Student: The target is the bacterial very short patch repair endonuclease, and the binder is a 63-residue minibinder. How does the starting design sit?

Target: MVDVVDTATRSRMMSGIRGRNTKPEKLIRSLLHRRGFRFRLNVRELPGRPDIVLPRRRAVVFVHGCFWHGHNCALFKWPQTRSEFWREKIARNRLNDAKALAALAAQGWRVAVVWECALRGAQHNPQAVVERLAVWLEDESSAWFEARS

Starting design: MSKRGKERAKEVFKAYFDSMSEEQKKEIYEVYQSYARQNGGKRVSFEDFEEEIERIVDEILEQ

This is the structural model for those sequences.
Amino acid sequence: MVDVVDTATRSRMMSGIRGRNTKPEKLIRSLLHRRGFRFRLNVRELPGRPDIVLPRRRAVVFVHGCFWHGHNCALFKWPQTRSEFWREKIARNRLNDAKALAALAAQGWRVAVVWECALRGAQHNPQAVVERLAVWLEDESSAWFEARS
Amino acid sequence: MSKRGKERAKEVFKAYFDSMSEEQKKEIYEVYQSYARQNGGKRVSFEDFEEEIERIVDEILEQ
Repeated sequence: MVDVVDTATRSRMMSGIRGRNTKPEKLIRSLLHRRGFRFRLNVRELPGRPDIVLPRRRAVVFVHGCFWHGHNCALFKWPQTRSEFWREKIARNRLNDAKALAALAAQGWRVAVVWECALRGAQHNPQAVVERLAVWLEDESSAWFEARS
Repeated sequence: MSKRGKERAKEVFKAYFDSMSEEQKKEIYEVYQSYARQNGGKRVSFEDFEEEIERIVDEILEQ
């Protein structure tokens, strides 16, 4: 039982990234790197601590989990217990997200958000998402990008 | 901060905020008001909060 579930999930992730478990963030980073983009991951002084920072393109990319950031999509379900706690916590996360995105934009950063729902499911194609993101990264006049299901 | 920086910040904030449901906007408003109350800030109605997003962005960006 446990091996079947864990093995199937683990095998799918490892076959995609040479035997390592993957996060949506690692997948996006790998695909961007293969397209020749270079980036930094630990820029602590930036608002919101973006997952991916591309200084040459003056751009940042957030890879948002749909639950933690309360995305209005099929992947988000309200927990059935402690509803007041979760509603307040997710609302605080969204307010903090909005503040960070605005602060980054004010500093001249171009801002991209890639939602988890854009990367999951049988009909999703992460390579297509990264192709759209790459086009946007090359277009220095556009300040905002969003990818969702 | 430059005028272009403020305009860009307002554009990004609004795009992100407008993607929310009305229920989510009200929940964010309640968090905003709770923080303001704890720190001695002035109360703002939900109607003022939603309509004055640009001033809220200015407040966030104040240096």

Tutor: The structures and outcomes here all come from computer prediction, not from experiment. The binder's three helices gather around the target helix running from R87 to A106. On binder helix 1, A9, V12 and F13 cover a nonpolar stretch including target A98, L101 and A102, while Y16 reaches D97, W115 and W144. On helix 2, E23 and E27 form salt bridges with target R87, and I28 and V31 meet A91 and L95. Helix 3 rests I60 against target K99 and L61 against A102, A103 and A106.

Positions above 63 always belong to the target. Each variant is compared with the baseline, the best design so far.

Student: What does V31->I do in helix 2?

Tutor: Predicted binding is unchanged, so the baseline stays. Isoleucine meets the same target residues as valine, A91, R92 and L95. The extra carbon seems to fit without adding anything useful.

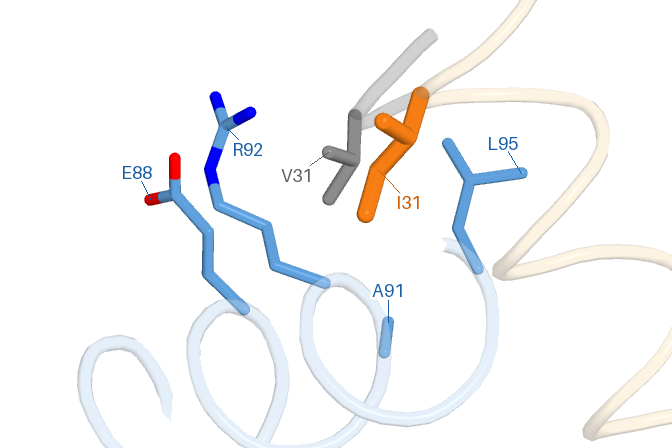
Close-up of V31->I near target A91, R92 and L95, with the old side chain gray, the new one orange and target residues blue. Here and below, any dashes link polar atoms that lie close in one sampled model; the text follows the consensus of the predictions, so the two can differ.

Student: And E23->K with I28->P, both in helix 2?

Tutor: That variant is predicted to bind far more weakly, and it has no reliable placement on the target. Lysine puts a positive charge where E23 paired with target R87. Proline, a poor helix former, replaces the isoleucine lying against A91, R94 and L95. Either swap could be responsible.

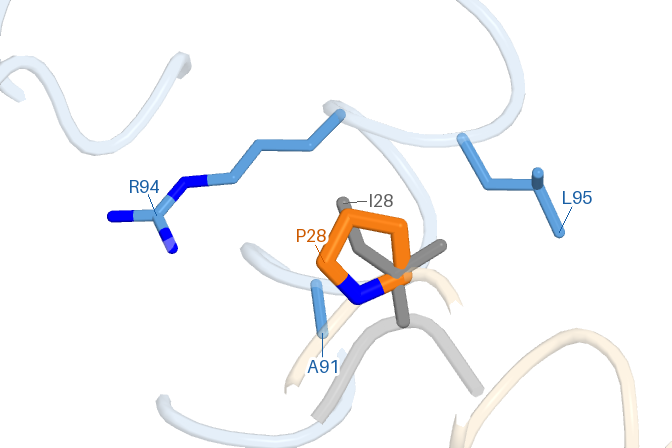
Close-up of I28->P with target A91, R94 and L95.

Student: What about A9->G in helix 1?

Tutor: The swap is computed to be favorable and enters the baseline. Alanine rested against target A102 and A106, whereas glycine only grazes those and A105. Binder R8 also gains contact with target G108. Glycine usually costs helix stability, but losing the methyl group may let the helices settle together better.

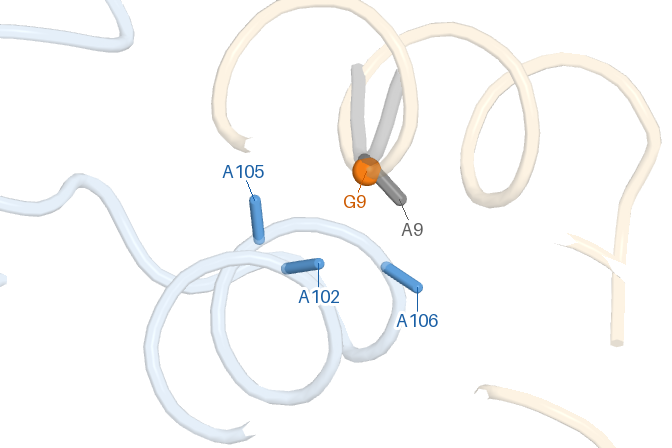
Close-up of A9->G with target A102, A105 and A106.

Student: How does L61->Y fare in helix 3?

Tutor: Predicted binding is greatly reduced, and leucine stays. Tyrosine keeps the contacts with target A102, A103 and A106 and even adds a hydrogen bond to the A102 backbone. The contacts don't explain the loss, though the ring may be too bulky for this alanine patch.

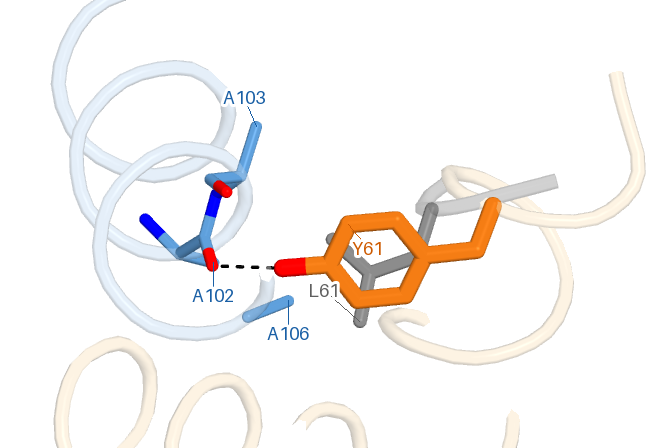
Close-up of L61->Y with target A102, A103 and A106.

Student: What happens with Y35->R in helix 2?

Tutor: Predicted binding is about the same, so tyrosine remains. It touches and hydrogen-bonds to target R92. Arginine instead meets L95 and hydrogen-bonds to N96, but brings its positive charge close to R92 and K99. The gains and the repulsion may cancel.

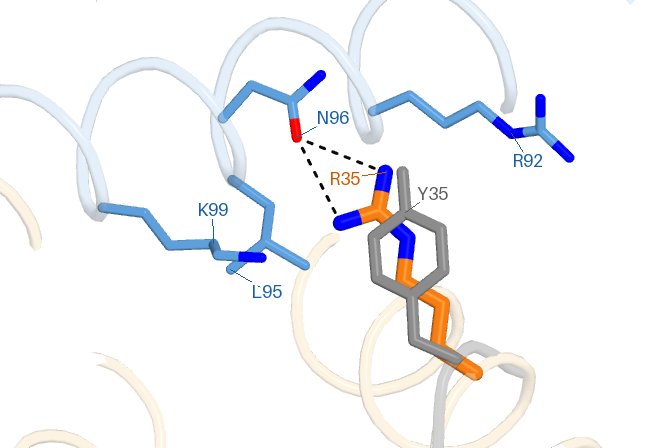
Close-up of Y35->R with target R92, L95, N96 and K99.

Student: And E27->M, in the same helix?

Tutor: This variant is predicted to bind more weakly and is dropped. The salt bridge to target R87 gives way to nonpolar contact with W78, R87 and A91. Elsewhere, binder Y16 gains a hydrogen bond to target R94, and binder R8 loses G108. The added packing apparently cannot replace the charge pair.

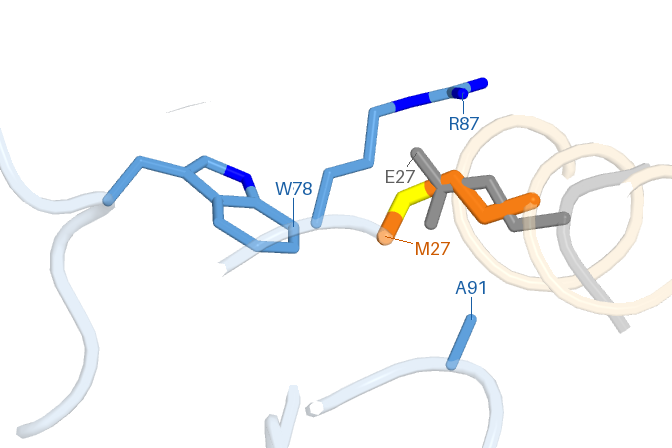
Close-up of E27->M with target W78, R87 and A91.

Student: What comes of A15->R with Y16->R in helix 1?

Tutor: Predicted binding is improved, and both swaps join the baseline. R15 touches target W144, as alanine did. R16 keeps A98 and W115 but gives up tyrosine's contacts with L101 and W144 and its hydrogen bond to D97. Binder V12 gains target A102 and F13 gains L95, while L61 loses A106. Arginine can lie favorably against tryptophan rings, which may help, but neither swap can be credited separately.

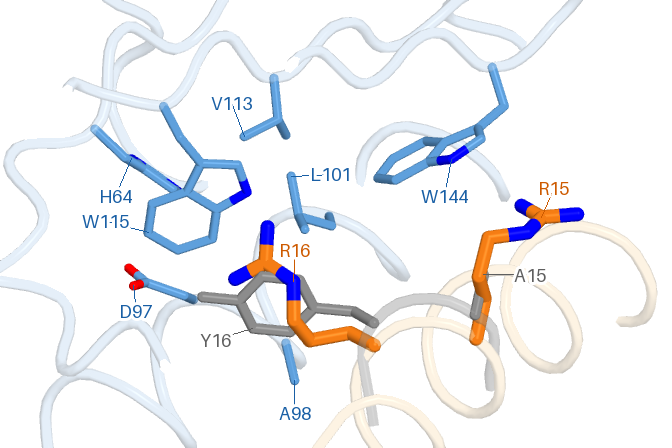
Close-up of A15->R and Y16->R with target D97, A98, W115 and W144.

Student: How about F13->N in helix 1?

Tutor: It is computed to be strongly unfavorable, so F13 is kept. The phenylalanine spans target L95, A98, K99 and A102, and with asparagine the binder's position becomes uncertain. A small polar side chain probably cannot cover that largely nonpolar surface.

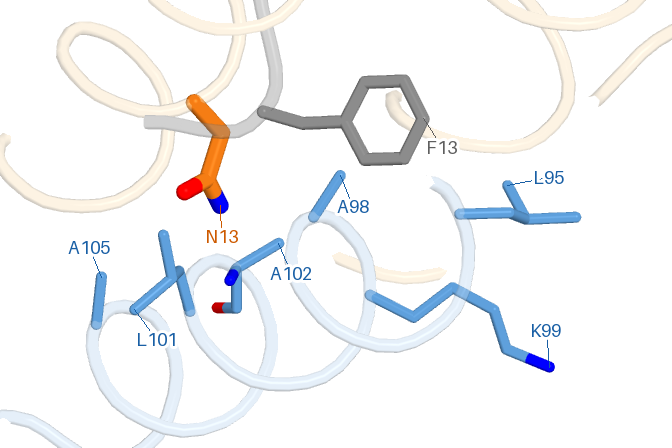
Close-up of F13->N laid onto the earlier design's pose, with target L95, A98, K99 and A102.

Student: And R8->S, earlier in that helix?

Tutor: Predicted binding is sharply reduced, and the swap is discarded. In the baseline, R8 lies along target A105 and G108 and hydrogen-bonds to the W109 backbone. The serine variant yields no dependable complex, perhaps because serine is too short to reach across this edge of the site.

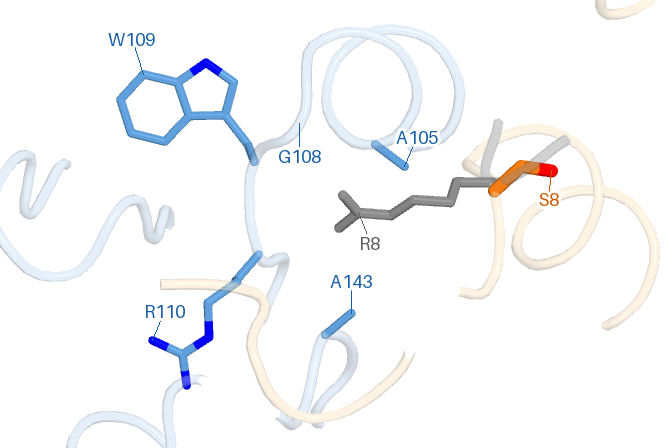
Close-up of R8->S laid onto the earlier design's pose, with target A105, G108 and W109.

Student: Back in helix 2, what does V31->W do?

Tutor: The variant is predicted to bind much more weakly, so valine stays. Tryptophan keeps target R92 and L95 but trades A91 for E88. Binder R16 gains L101 and a salt bridge to D97, and E27 gains W78, yet these don't compensate. Since isoleucine is tolerated here, the large ring may be pushing the binder out of its fit.

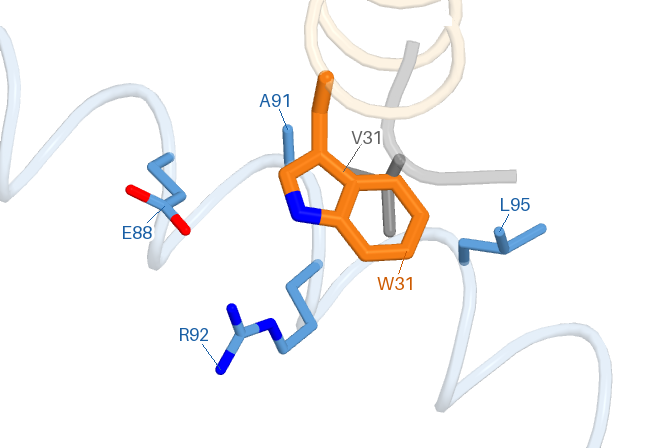
Close-up of V31->W with target E88, A91, R92 and L95.

Student: What about V12->Y in helix 1 with Q24->E in helix 2?

Tutor: Together they are computed to be highly unfavorable, and neither is kept. No trustworthy arrangement emerges. V12 nestles among target L101, A102, A105 and W144, where tyrosine could be crowded. Q24 touches target R94, which might seem to suit glutamate, but the two effects cannot be separated.

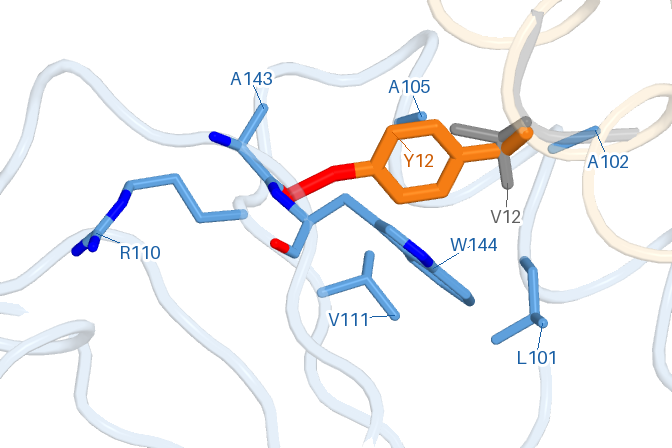
Close-up of V12->Y with target L101, A102, A105 and W144.

Student: Suppose R16->Y is combined with E27->Q.

Tutor: Predicted binding is reduced by a wide margin, and the baseline holds. Y16 touches target D97, A98, L101 and W144 and hydrogen-bonds to R94, but leaves W115. E27 now bridges both R87 and R94 in the baseline, whereas Q27 only touches W78. Binder V12 and F13 also lose contacts, while Y35 and L61 gain some. The missing salt bridges are a plausible cause, though this pair cannot establish that.

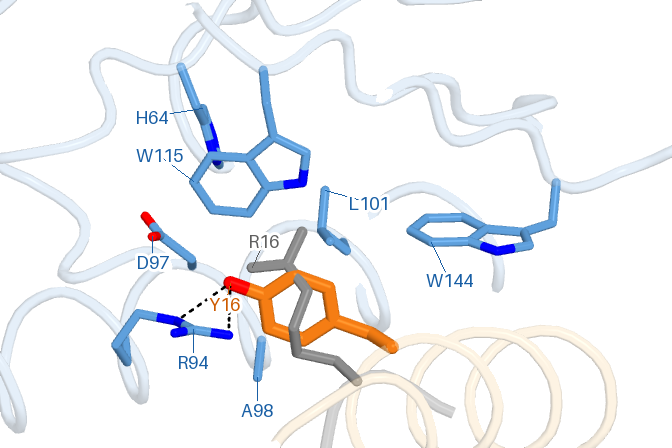
Close-up of R16->Y with target R94, D97, A98, L101, W115 and W144.

Student: How does L61->Y behave on the current baseline?

Tutor: Again it is predicted to bind far more weakly and is set aside. Leucine touches target A102 and A103, and this time the tyrosine variant cannot be placed with confidence. The repeat supports the idea that the ring fits poorly here.

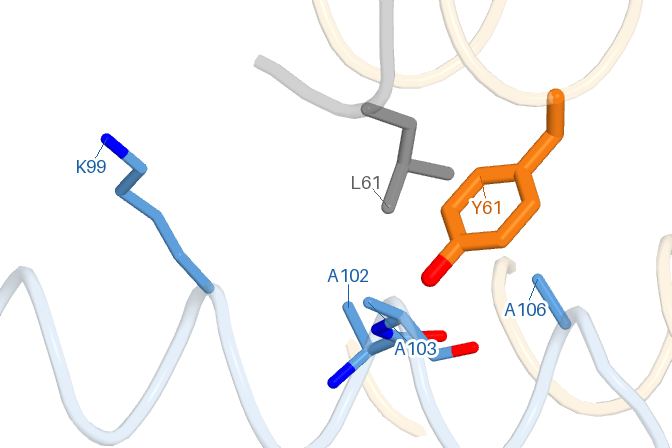
Close-up of L61->Y laid onto the earlier design's pose, with target A102, A103 and A106.

Student: And E27->Q by itself?

Tutor: It is computed to be very unfavorable, so E27 stays. The prediction settles on no clear binding position. Glutamine has nearly glutamate's shape but lacks the charge for salt bridges with target R87 and R94. Taken with the methionine result, this suggests the negative charge is what matters.

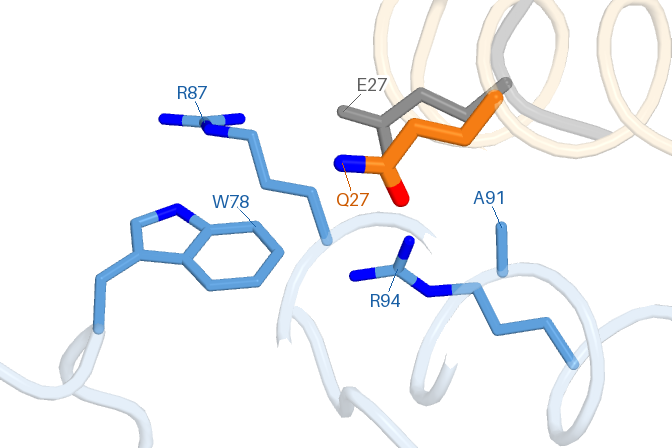
Close-up of E27->Q laid onto the earlier design's pose, with target W78, R87, A91 and R94.

Student: What does L61->V give?

Tutor: Predicted binding is reduced, and leucine is retained. Valine keeps target A102 but exchanges A103 for A106. Being shorter and less suited to a helix, it may fit this patch less well.

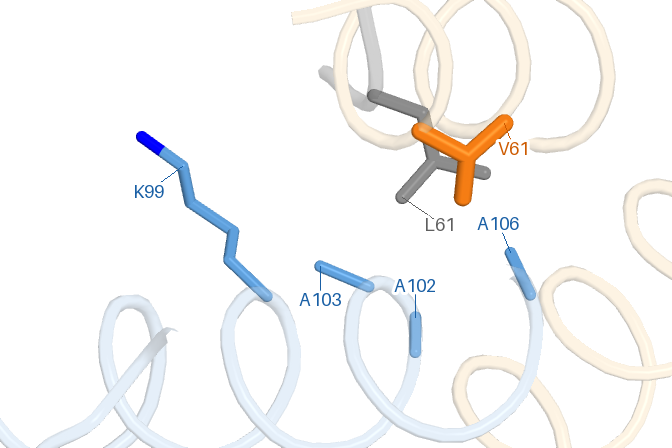
Close-up of L61->V with target A102, A103 and A106.

Student: And R16->K together with L61->F?

Tutor: That pair is predicted to bind much more weakly and is not carried forward. Its placement is too uncertain to read contacts from. Lysine keeps the charge but lacks the flat end group of R16, which borders target A98 and W115. Phenylalanine puts another ring beside A102 and A103, echoing the tyrosine variants, but either swap may contribute.

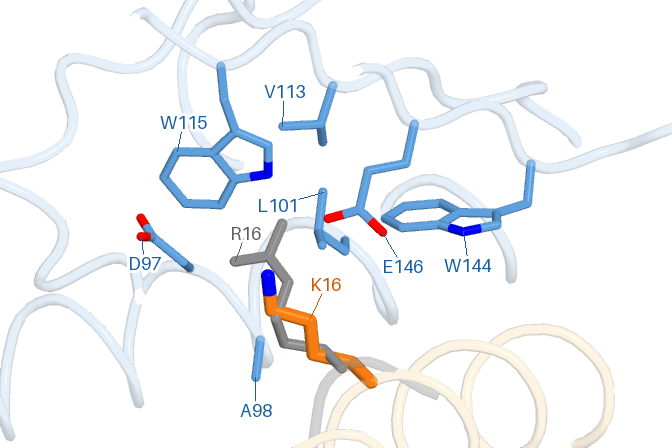
Close-up of R16->K with target D97, A98 and W115.

Student: What about G5->H, early in helix 1?

Tutor: Predicted binding is essentially unchanged, so glycine stays. It only skims target A105 and A106, while histidine rests against A106 and G108. Binder R8 gains target A143 but loses its hydrogen bond to W109, and Y35 gains packing with R92. There seems to be room here, but no net benefit from filling it.

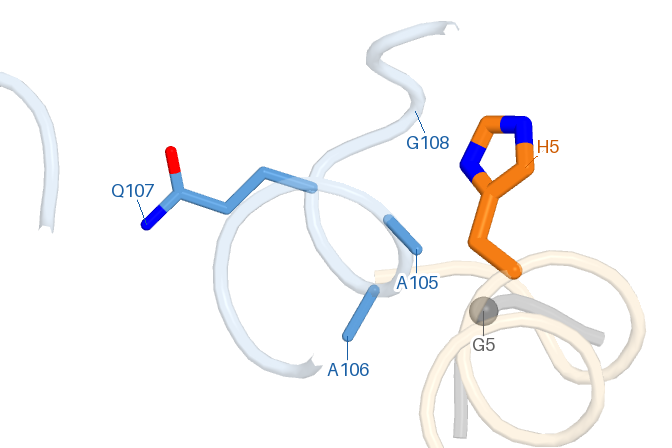
Close-up of G5->H with target A105, A106 and G108.

Student: And I60->L in helix 3?

Tutor: This variant is predicted to bind more tightly and becomes the baseline. Isoleucine lay against target K99, whereas leucine only brushes L95 and K99, and binder R8 loses its hydrogen bond to W109. The contacts don't account for the gain. Leucine's greater preference for helices might steady the binder.

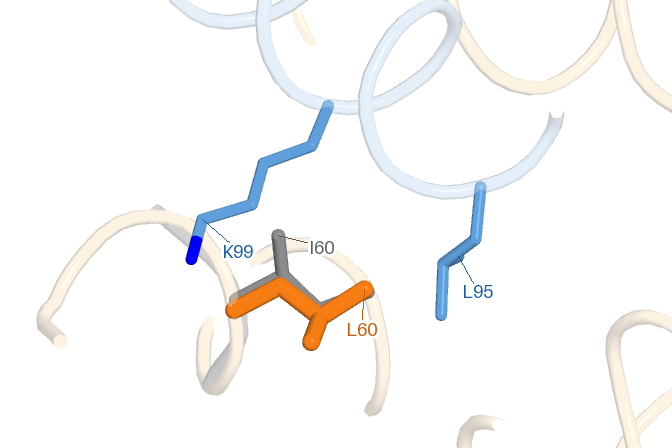
Close-up of I60->L with target L95 and K99.

Student: Which design comes out best overall?

Tutor: The one carrying A9->G, A15->R, Y16->R and I60->L. It is predicted to bind far more tightly than the starting design, with a confidently modelled interface.

Final design: MSKRGKERGKEVFKRRFDSMSEEQKKEIYEVYQSYARQNGGKRVSFEDFEEEIERIVDELLEQ

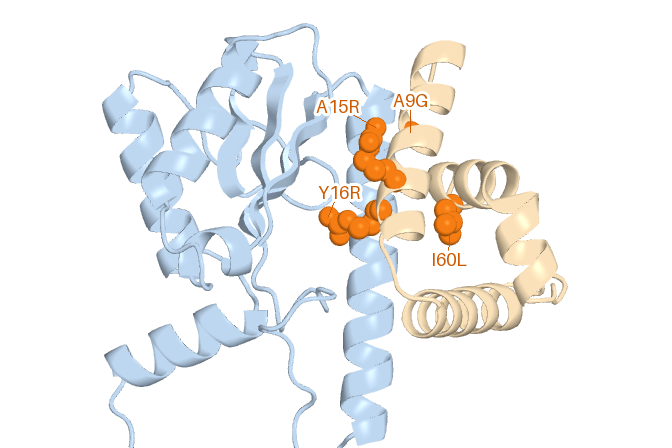
The whole final complex, with the target pale blue, the binder pale orange and the side chains that differ from the start as orange spheres.

Student: So what does this target want from a binder?

Tutor: The predictions favor close nonpolar cover along the target helix, with acidic residues facing its arginines. Binder F13 supplies a large hydrophobic side chain over target L95 to A102. V12 and I28 flank it, though each was changed only in a paired swap. Position 31 takes valine or isoleucine, and position 61 prefers leucine against target A102 and A103. Position 27 needs its negative charge for target R87 and R94, with E23 also pairing with R87.

The predictions also favor a long arginine at binder position 8, glycine at 9, leucine at 60, and the arginine pair at 15 and 16 beside target W144 and W115. Positions 5 and 35 tolerate the swaps tried.

They argue against bulky rings at 31 or 61, small polar residues at 8 or 13, and a neutral residue at 27. An extra hydrogen bond or salt bridge is no reason to accept a side chain that fits poorly.